# Shaping a nanobody against ribonuclease VapC

The target is ribonuclease VapC from an Actinomycetes bacterium.

Target sequence: MLVLDTSVLVYASGADHPLREPAVRLLHDVVAARISATTTPEVLQEYAHVRARRRDRAGAFAQAERFAELLGPLTIVNTRDVLEGLRIWSQTSSLGAFDSVVAAVAISHGWEAVSSDRGFGSVAGLKWIDLAGY

Starting nanobody, numbered sequentially along its chain: QVQLQESGGGLVQPGGSLTLSCAASGYISSKYTIGWFRQAPGKENEGVAAIRLKNGSTTYADSVKGRFTISRDNAKDTVYLRMNSLKPEDTAIYYCASGIFDLEYPSNYVYWGQGTQVTVSS

Backbone model:
């Protein structure tokens, strides 16, 4: 099982960028059932925020709803996940607090995290897939 | 892999009607969207209509709302575009495509048909 961070969703639905092709290919592999992937409700929330800055809120909602359909069921982030993510964040300078919670979710389930952020590679016990190499 | 084949294009007088078909060969996941796109000479490719295979939800370009209807035959993997009240401006090559996004992102549609010509003139 893969857990996708916000960068995967942003590149797959965005303008021309070198990371768009691997992001789109990954999502097509999910749709074709070649791989299993999910994300968190909080990643969708962040995605909608980023998208609304480029477009409008109605369009951001529509696209976030589409990702919820494609990647559902989403994985629930509980208090333990947040606190474990913050513990990881407190022990490293290479990853932000939000991404550290995504990392904690991946570790607690034995899943692999997919992201373009190299900071994921510094997290002990995390299996990270660099989006660029997908 | 999925292959898509359009049919049903032709010459029609203004105000006339045509129905285009998009037949899929191979497996197509219900998570895909099937979209119709068109390209007139010298113009950019534009989205026309789309249908989500899972729930039948439809989206239309403003220029065709009320005149075109997209539908799916649940007995076959075939998507239809019924075009009514055709205008000369509707003259284009029409393509069907499958993807995971709405009409705003034609570059994210992966499987494309060969196209069928629609010409609206007297």
């Amino acid at each position: 099982m893969l857990v996708l961070d916000t960068s995967v969703l942003v590149y797959a639905s965005g303008a021309d960028h070198p990371l768009r092709e691997p992001a789109v290919r990954l999502l097509h592999d999910v749709v074709a059932a070649r791989i299993s992937a999910t994300t968190t409700p909080e990643v969708l929330q962040e995605y909608a925020h980023v998208r609304a800055r480029r477009r409008d809120r109605a369009g951001a909602f529509a696209q976030a709803e589409r990702f919820a359909e494609l990647l559902g069921p989403l994985t629930i982030v509980n208090t333990r996940d947040v606190l474990e993510g913050l513990r990881i964040w407190s022990q490293t300078s290479s990853l932000g607090a939000f991404d550290s919670v995504v990392a904690a979710v991946a570790i607690s389930h034995g899943w692999e995290a997919v992201s373009s952020d190299r900071g994921f590679g510094s997290v002990a016990g995390l299996k990270w897939i660099d989006l660029a190499g997908y | 892999q999925v292959q898509l084949q359009e049919s049903g294009g032709g010459l029609v007088q203004p105000g006339g009607s045509l129905t285009l078909s998009c037949a899929a060969s191979g497996y197509i996941s219900s998570k895909y969207t099937i979209g119709w796109f068109r390209q007139a000479p010298g113009k950019e490719n534009e989205g026309v209509a789309a249908i989500r295979l899972k729930n039948g939800s439809t989206t239309y370009a403003d220029s065709v709302k009320g005149r075109f209807t997209i539908s799916r035959d649940n007995a076959k993997d075939t998507v239809y575009l019924r075009m009514n009240s055709l205008k000369p401006e509707d003259t284009a090559i029409y393509y069907c495509a499958s993807g995971i996004f709405d009409l705003e992102y034609p570059s994210n549609y992966v499987y494309w048909g060969q196209g069928t010509q629609v010409t609206v003139s007297s």

All structures and binding effects here are computed, and none is measured experimentally.

## CDR3 and CDR1

What does tyrosine in place of the binder's Phe101 do? The starting design cannot be placed reliably on the target, so this CDR3 residue's partners are unknown. The calculation disfavors the variant. The replacement adds only a hydroxyl, perhaps unwelcome in nonpolar surroundings, but there are no dependable contacts to confirm that.

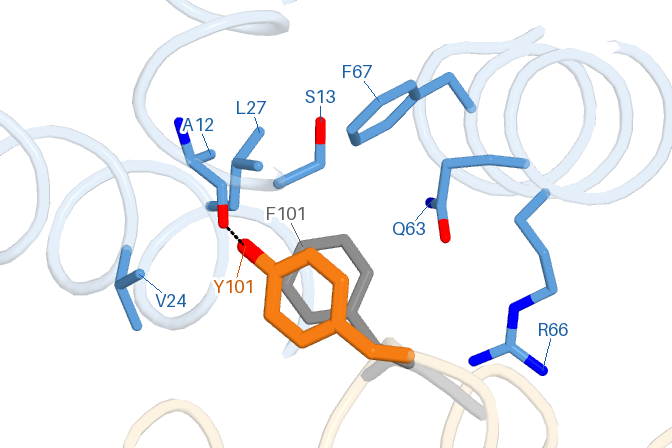
Tyrosine (orange) in place of the binder's Phe101 (gray), with target residues including Leu27, Gln63 and Phe67 in blue. Each close-up shows one of several predicted models, with close polar atoms joined by dashes; the text follows the consensus of the predictions, so the two can differ.

What about glycine in place of the same Phe101? This variant underperforms the starting design in silico. Its position is also uncertain, though the results for glycine and tyrosine together suggest a preference for a large, nonpolar side chain.

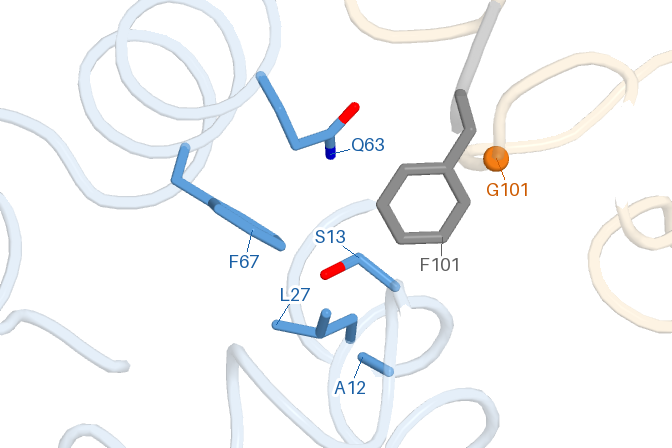
Glycine in place of the binder's Phe101, with target Ala12, Leu27 and Phe67.

How does the binder fare with isoleucine in place of Tyr32, asparagine in place of Asp102, glutamate in place of Tyr105 and tyrosine in place of Ser107? The combination is predicted to impair binding. No trustworthy complex emerges to explain why, and the starting design remains the running best.

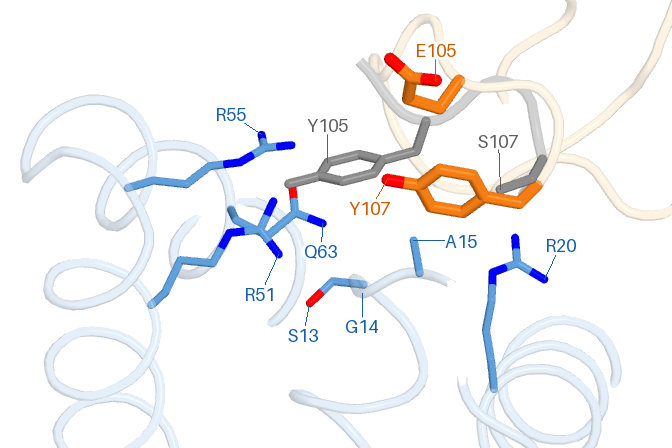
Tyrosine in place of the binder's Ser107 and glutamate in place of its Tyr105, with target Arg20, Arg51 and Arg55.

What comes of lysine in place of the binder's Tyr32 and phenylalanine in place of its Ile100? The pair is disfavored by the calculation. With the placement still unresolved, neither the added charge nor the added bulk can be singled out.

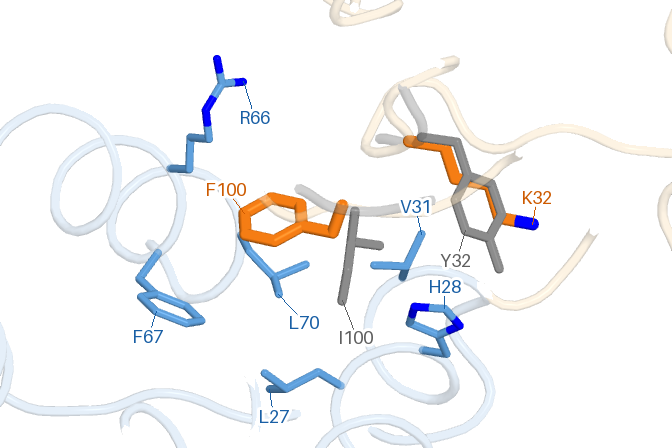
Phenylalanine in place of the binder's Ile100 and lysine in place of its Tyr32, with target Leu27, Val31 and Arg66.

## Late CDR3 and the other loops

What happens with arginine in place of Asn55 in CDR2 and leucine in place of Val110 in CDR3? Neither original residue has known partners. The modelled interface improves, and this variant becomes the running best. The binder now adopts a credible position, with its Arg55 forming a salt bridge to target Glu65 and its Leu110 resting against target His28. Charge pairing and a longer nonpolar side chain could each contribute.

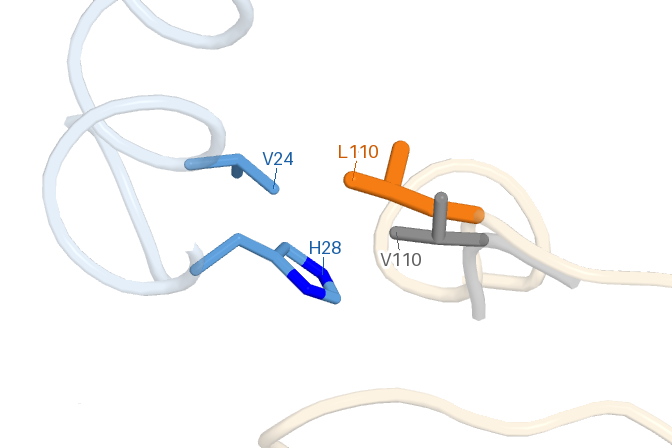
Leucine in place of the binder's Val110, with target Val24 and His28.

How about alanine in place of the binder's Ser29 and methionine in place of its Leu110? Ser29, in CDR1, touches target Val31 and hydrogen-bonds to its backbone, while Leu110 meets target His28. Predicted binding is essentially unchanged, so neither replacement is kept. Alanine loses the hydrogen bond, but both new residues keep their packing partners, which may be enough.

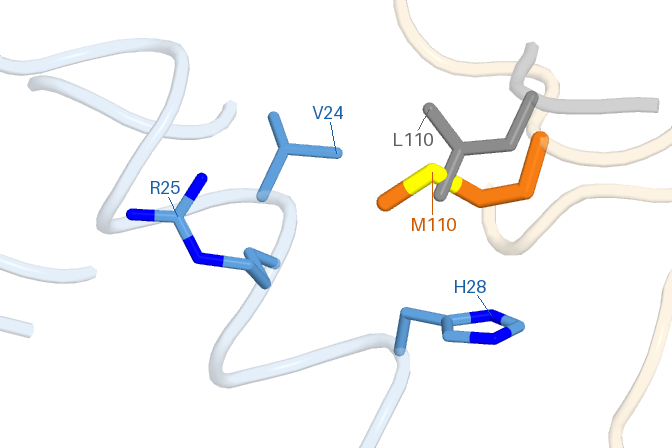
Methionine in place of the binder's Leu110, with target Val24, Arg25 and His28.

What is the effect of asparagine in place of Ser107 in CDR3? The serine hydrogen-bonds to target Arg20. The calculation shows no clear preference, and serine stays. Asparagine lies against Arg20 and makes a backbone hydrogen bond to it, apparently an even trade.

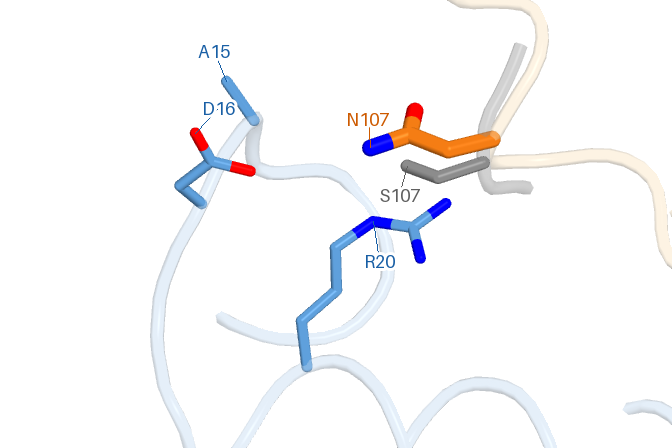
Asparagine in place of the binder's Ser107, with target Ala15, Asp16 and Arg20.

What follows from isoleucine in place of Thr33 in CDR1 and glycine in place of Asn108 in CDR3? Thr33 hydrogen-bonds to target Arg66, while Asn108 only grazes target Ala12, Arg20, Val24 and His28. In silico, the variant outperforms the running best by a wide margin and succeeds it.

Ile33 now leans on Arg66, and the Gly108 backbone hydrogen-bonds to His28. The binder's Tyr27 reaches target Ala32, and its Tyr105 exchanges target Gly14 for Gln63 and a hydrogen bond to Arg51, although its Glu104 loses a salt bridge to that arginine. Glycine may let CDR3 settle more closely, and isoleucine may suit arginine's nonpolar stem, but their effects cannot be separated.

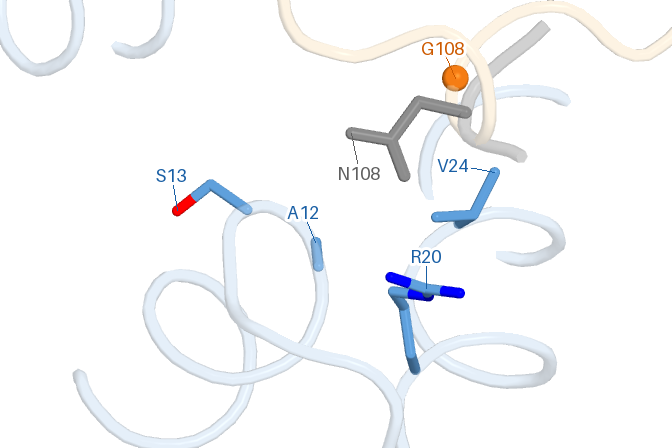
Glycine in place of the binder's Asn108, with target Ala12, Arg20 and Val24.

## CDR2 opposite target Arg66 and Glu69

What does asparagine in place of the binder's Arg52 change? This arginine forms a salt bridge with target Glu69 but also sits near the positive charge of target Arg66. The replacement is predicted to stabilize the complex and is carried forward. Asn52 hydrogen-bonds to Glu69, and the binder's Ile100 gains contact with target Val24. A neutral amide probably relieves the repulsion while still engaging the glutamate.

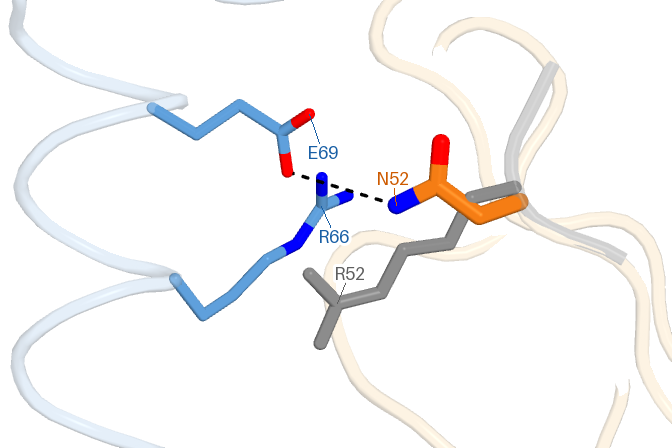
Asparagine in place of the binder's Arg52, with target Arg66 and Glu69.

## CDR1 and CDR3 along the target's helices

How does valine in place of Ile100 in CDR3 fare? The isoleucine nestles against target Val24, Leu27 and His28, with a backbone hydrogen bond to target Arg66. The modelled interface deteriorates, and the running best stands. Valine keeps most of these contacts but trades Val24 for Val31, so its shorter reach may be a cost in this setting.

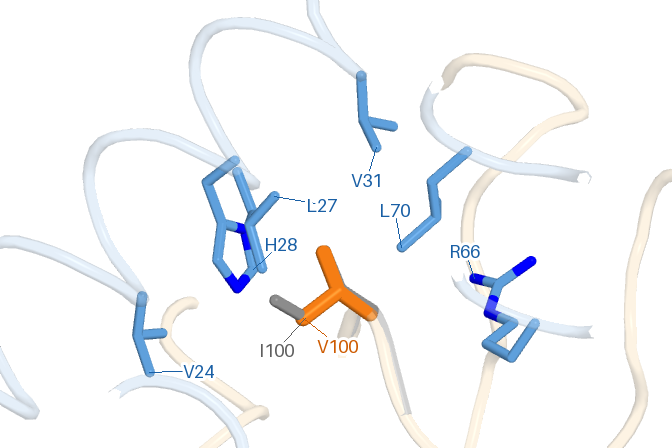
Valine in place of the binder's Ile100, with target Val24, Leu27, His28 and Val31.

What if valine in place of the binder's Ile100 comes with methionine in place of its Tyr105? The tyrosine lies against target Ser13, Arg51 and Gln63 and hydrogen-bonds to target Arg51 and Arg55. The calculation strongly disfavors this variant. Val100 again misses target Val24, and Met105 retains only Ser13. Since valine alone costs less, the loss of tyrosine's ring and hydroxyl probably explains the difference.

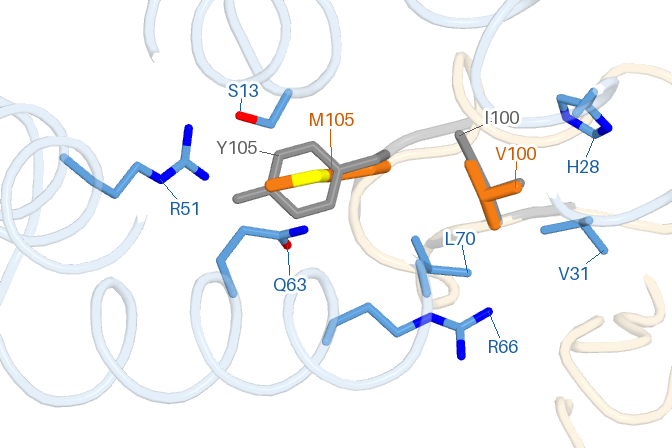
Valine in place of the binder's Ile100 and methionine in place of its Tyr105, with target Ser13, His28 and Arg51.

How does the binder respond to serine in place of Lys31, aspartate in place of Glu104, tryptophan in place of Tyr109 and aspartate in place of Leu110? Lys31 engages target Val31, Arg66 and Leu70, and Glu104 pairs with target Arg55. Tyr109 skims target His28, while Leu110 covers target Val24 and His28. Binding is predicted to be severely impaired. The binder no longer has a reliable placement, so contacts cannot identify the cause, though a charge at the nonpolar position 110 is one suspect.

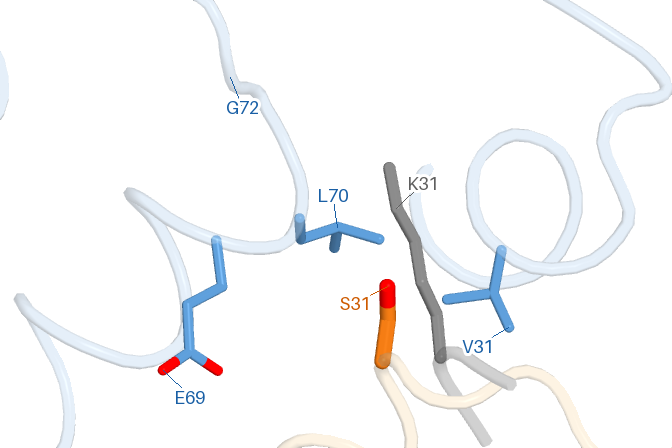
Serine in place of the binder's Lys31, with target Val31, Glu69 and Leu70.

What about methionine in place of the binder's Ile34 and lysine in place of its Leu110? Ile34, in CDR1, makes no lasting contact with the target, whereas Leu110 touches target Val24 and His28. The variant underperforms badly in silico. Met34 likewise has no steady partner, and Lys110 keeps His28 but loses Val24 and brings its charge near target Arg34. The binder's Tyr27, Ile100 and Tyr111 also lose contacts, although Ile100 gains target Val31. Repulsion and poorer packing are plausible causes, but Met34 could also disturb the fold.

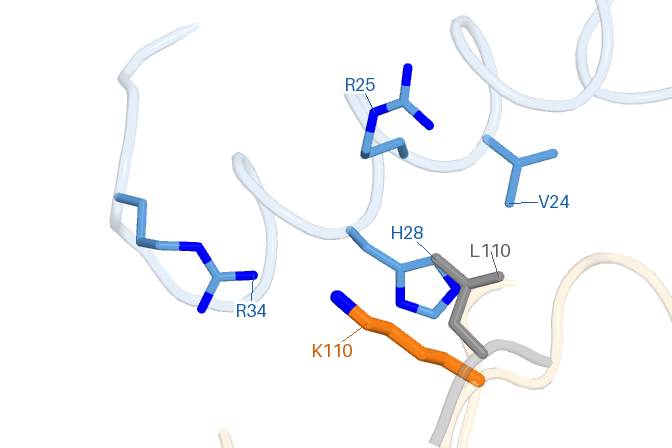
Lysine in place of the binder's Leu110, with target Val24, His28 and Arg34.

What does serine in place of Lys31 do alone? This CDR1 lysine rests on target Val31, hydrogen-bonds to the backbone of target Leu70 and uses its own backbone to bond with target Arg66. The replacement is predicted to destabilize the complex greatly. Serine keeps only the bond to Arg66, and the binder's Tyr111 loses target His28 and Arg34. Lysine's length seems to matter, offering a nonpolar stem for packing and a distant polar tip.

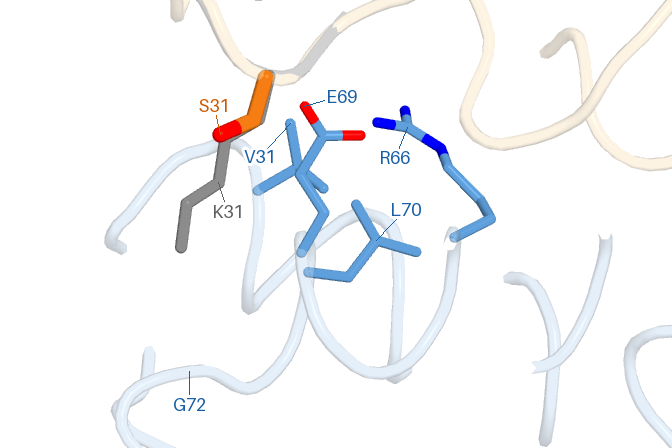
Serine in place of the binder's Lys31, with target Val31, Arg66 and Leu70.

What results from phenylalanine in place of the binder's Tyr32 and proline in place of its Tyr105? Tyr32 touches target Val31, and Tyr105 spans target Ser13, Arg51, Arg55 and Gln63. The modelled interface deteriorates sharply. Phe32 keeps Val31 and adds target His28, but Pro105 gives up all of tyrosine's partners for target Arg20. Proline, which also constrains the backbone, is the likelier cause.

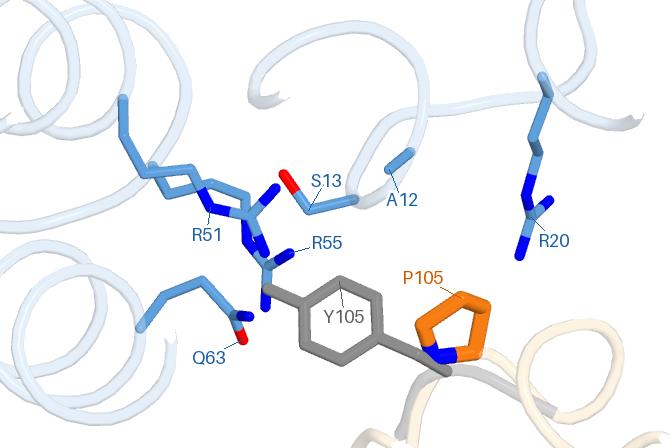
Proline in place of the binder's Tyr105, with target Arg20, Arg51, Arg55 and Gln63.

How does the binder do with glutamine in place of Tyr32, valine in place of Ile100, and phenylalanine in place of both Ser107 and Tyr111? On the target, Val31 meets the binder's Tyr32, and Arg20 meets its Ser107. Ile100 touches target Val24, Leu27, His28 and Arg66, while Tyr111 lies on His28 and hydrogen-bonds to target Arg34. The calculation favors this variant, making it the running best.

Gln32 keeps Val31, Val100 loses Val24, and Phe111 holds His28 without the bond to Arg34. Phe107 spreads across target Ser13 and Arg20. The binder's Phe101 also gains target Leu27, and its Arg55 settles against target Glu69. This broader packing may outweigh valine's cost, but no single replacement can take the credit.

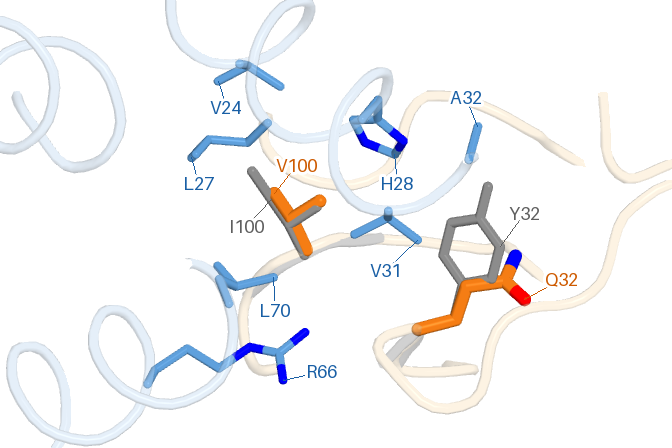
Valine in place of the binder's Ile100 and glutamine in place of its Tyr32, with target Leu27, His28 and Val31.

## The whole interface

That variant is the best overall, far outperforming the start in silico with a confidently modelled interface. It carries the replacements Gln32, Ile33, Asn52, Arg55, Val100, Phe107, Gly108, Leu110 and Phe111.

Final sequence: QVQLQESGGGLVQPGGSLTLSCAASGYISSKQIIGWFRQAPGKENEGVAAINLKRGSTTYADSVKGRFTISRDNAKDTVYLRMNSLKPEDTAIYYCASGVFDLEYPFGYLFWGQGTQVTVSS

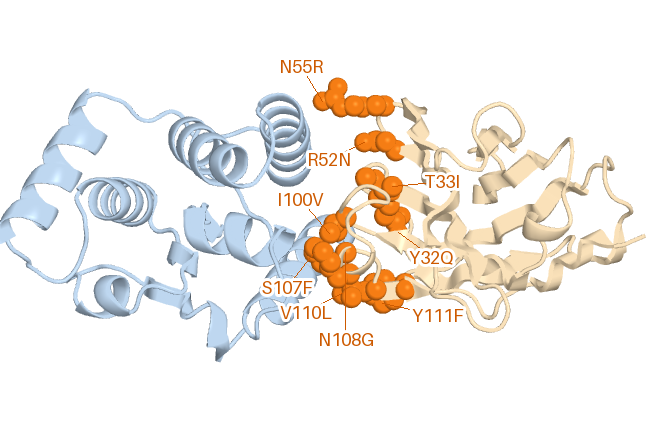
The final complex, with the target pale blue, the binder pale orange and side chains that differ from the start as orange spheres.

The predictions favor a binder that covers target Val24, Leu27 and His28 with nonpolar CDR3 side chains. That means leucine or methionine at binder position 110, a branched residue at 100 (isoleucine over valine when compared alone), and phenylalanine at 101, which also reaches target Ala12, Ser13, Gln63 and Phe67. They also favor the binder's long Lys31 beside target Val31 and Leu70, and its Tyr105 for packing and hydrogen bonding at target Arg51. A neutral polar residue at binder position 52 suits the mixed charges of target Arg66 and Glu69. The binder's Ile33, Arg55, Phe107 and Gly108 are supported only as parts of combinations.

The calculations argue against shortening the binder's Lys31, removing the ring at its position 101 or 105, and adding a hydroxyl at 101. Variants with either charge at binder position 110 fare poorly, and positive side chains beside target Arg34 or Arg66 call for caution.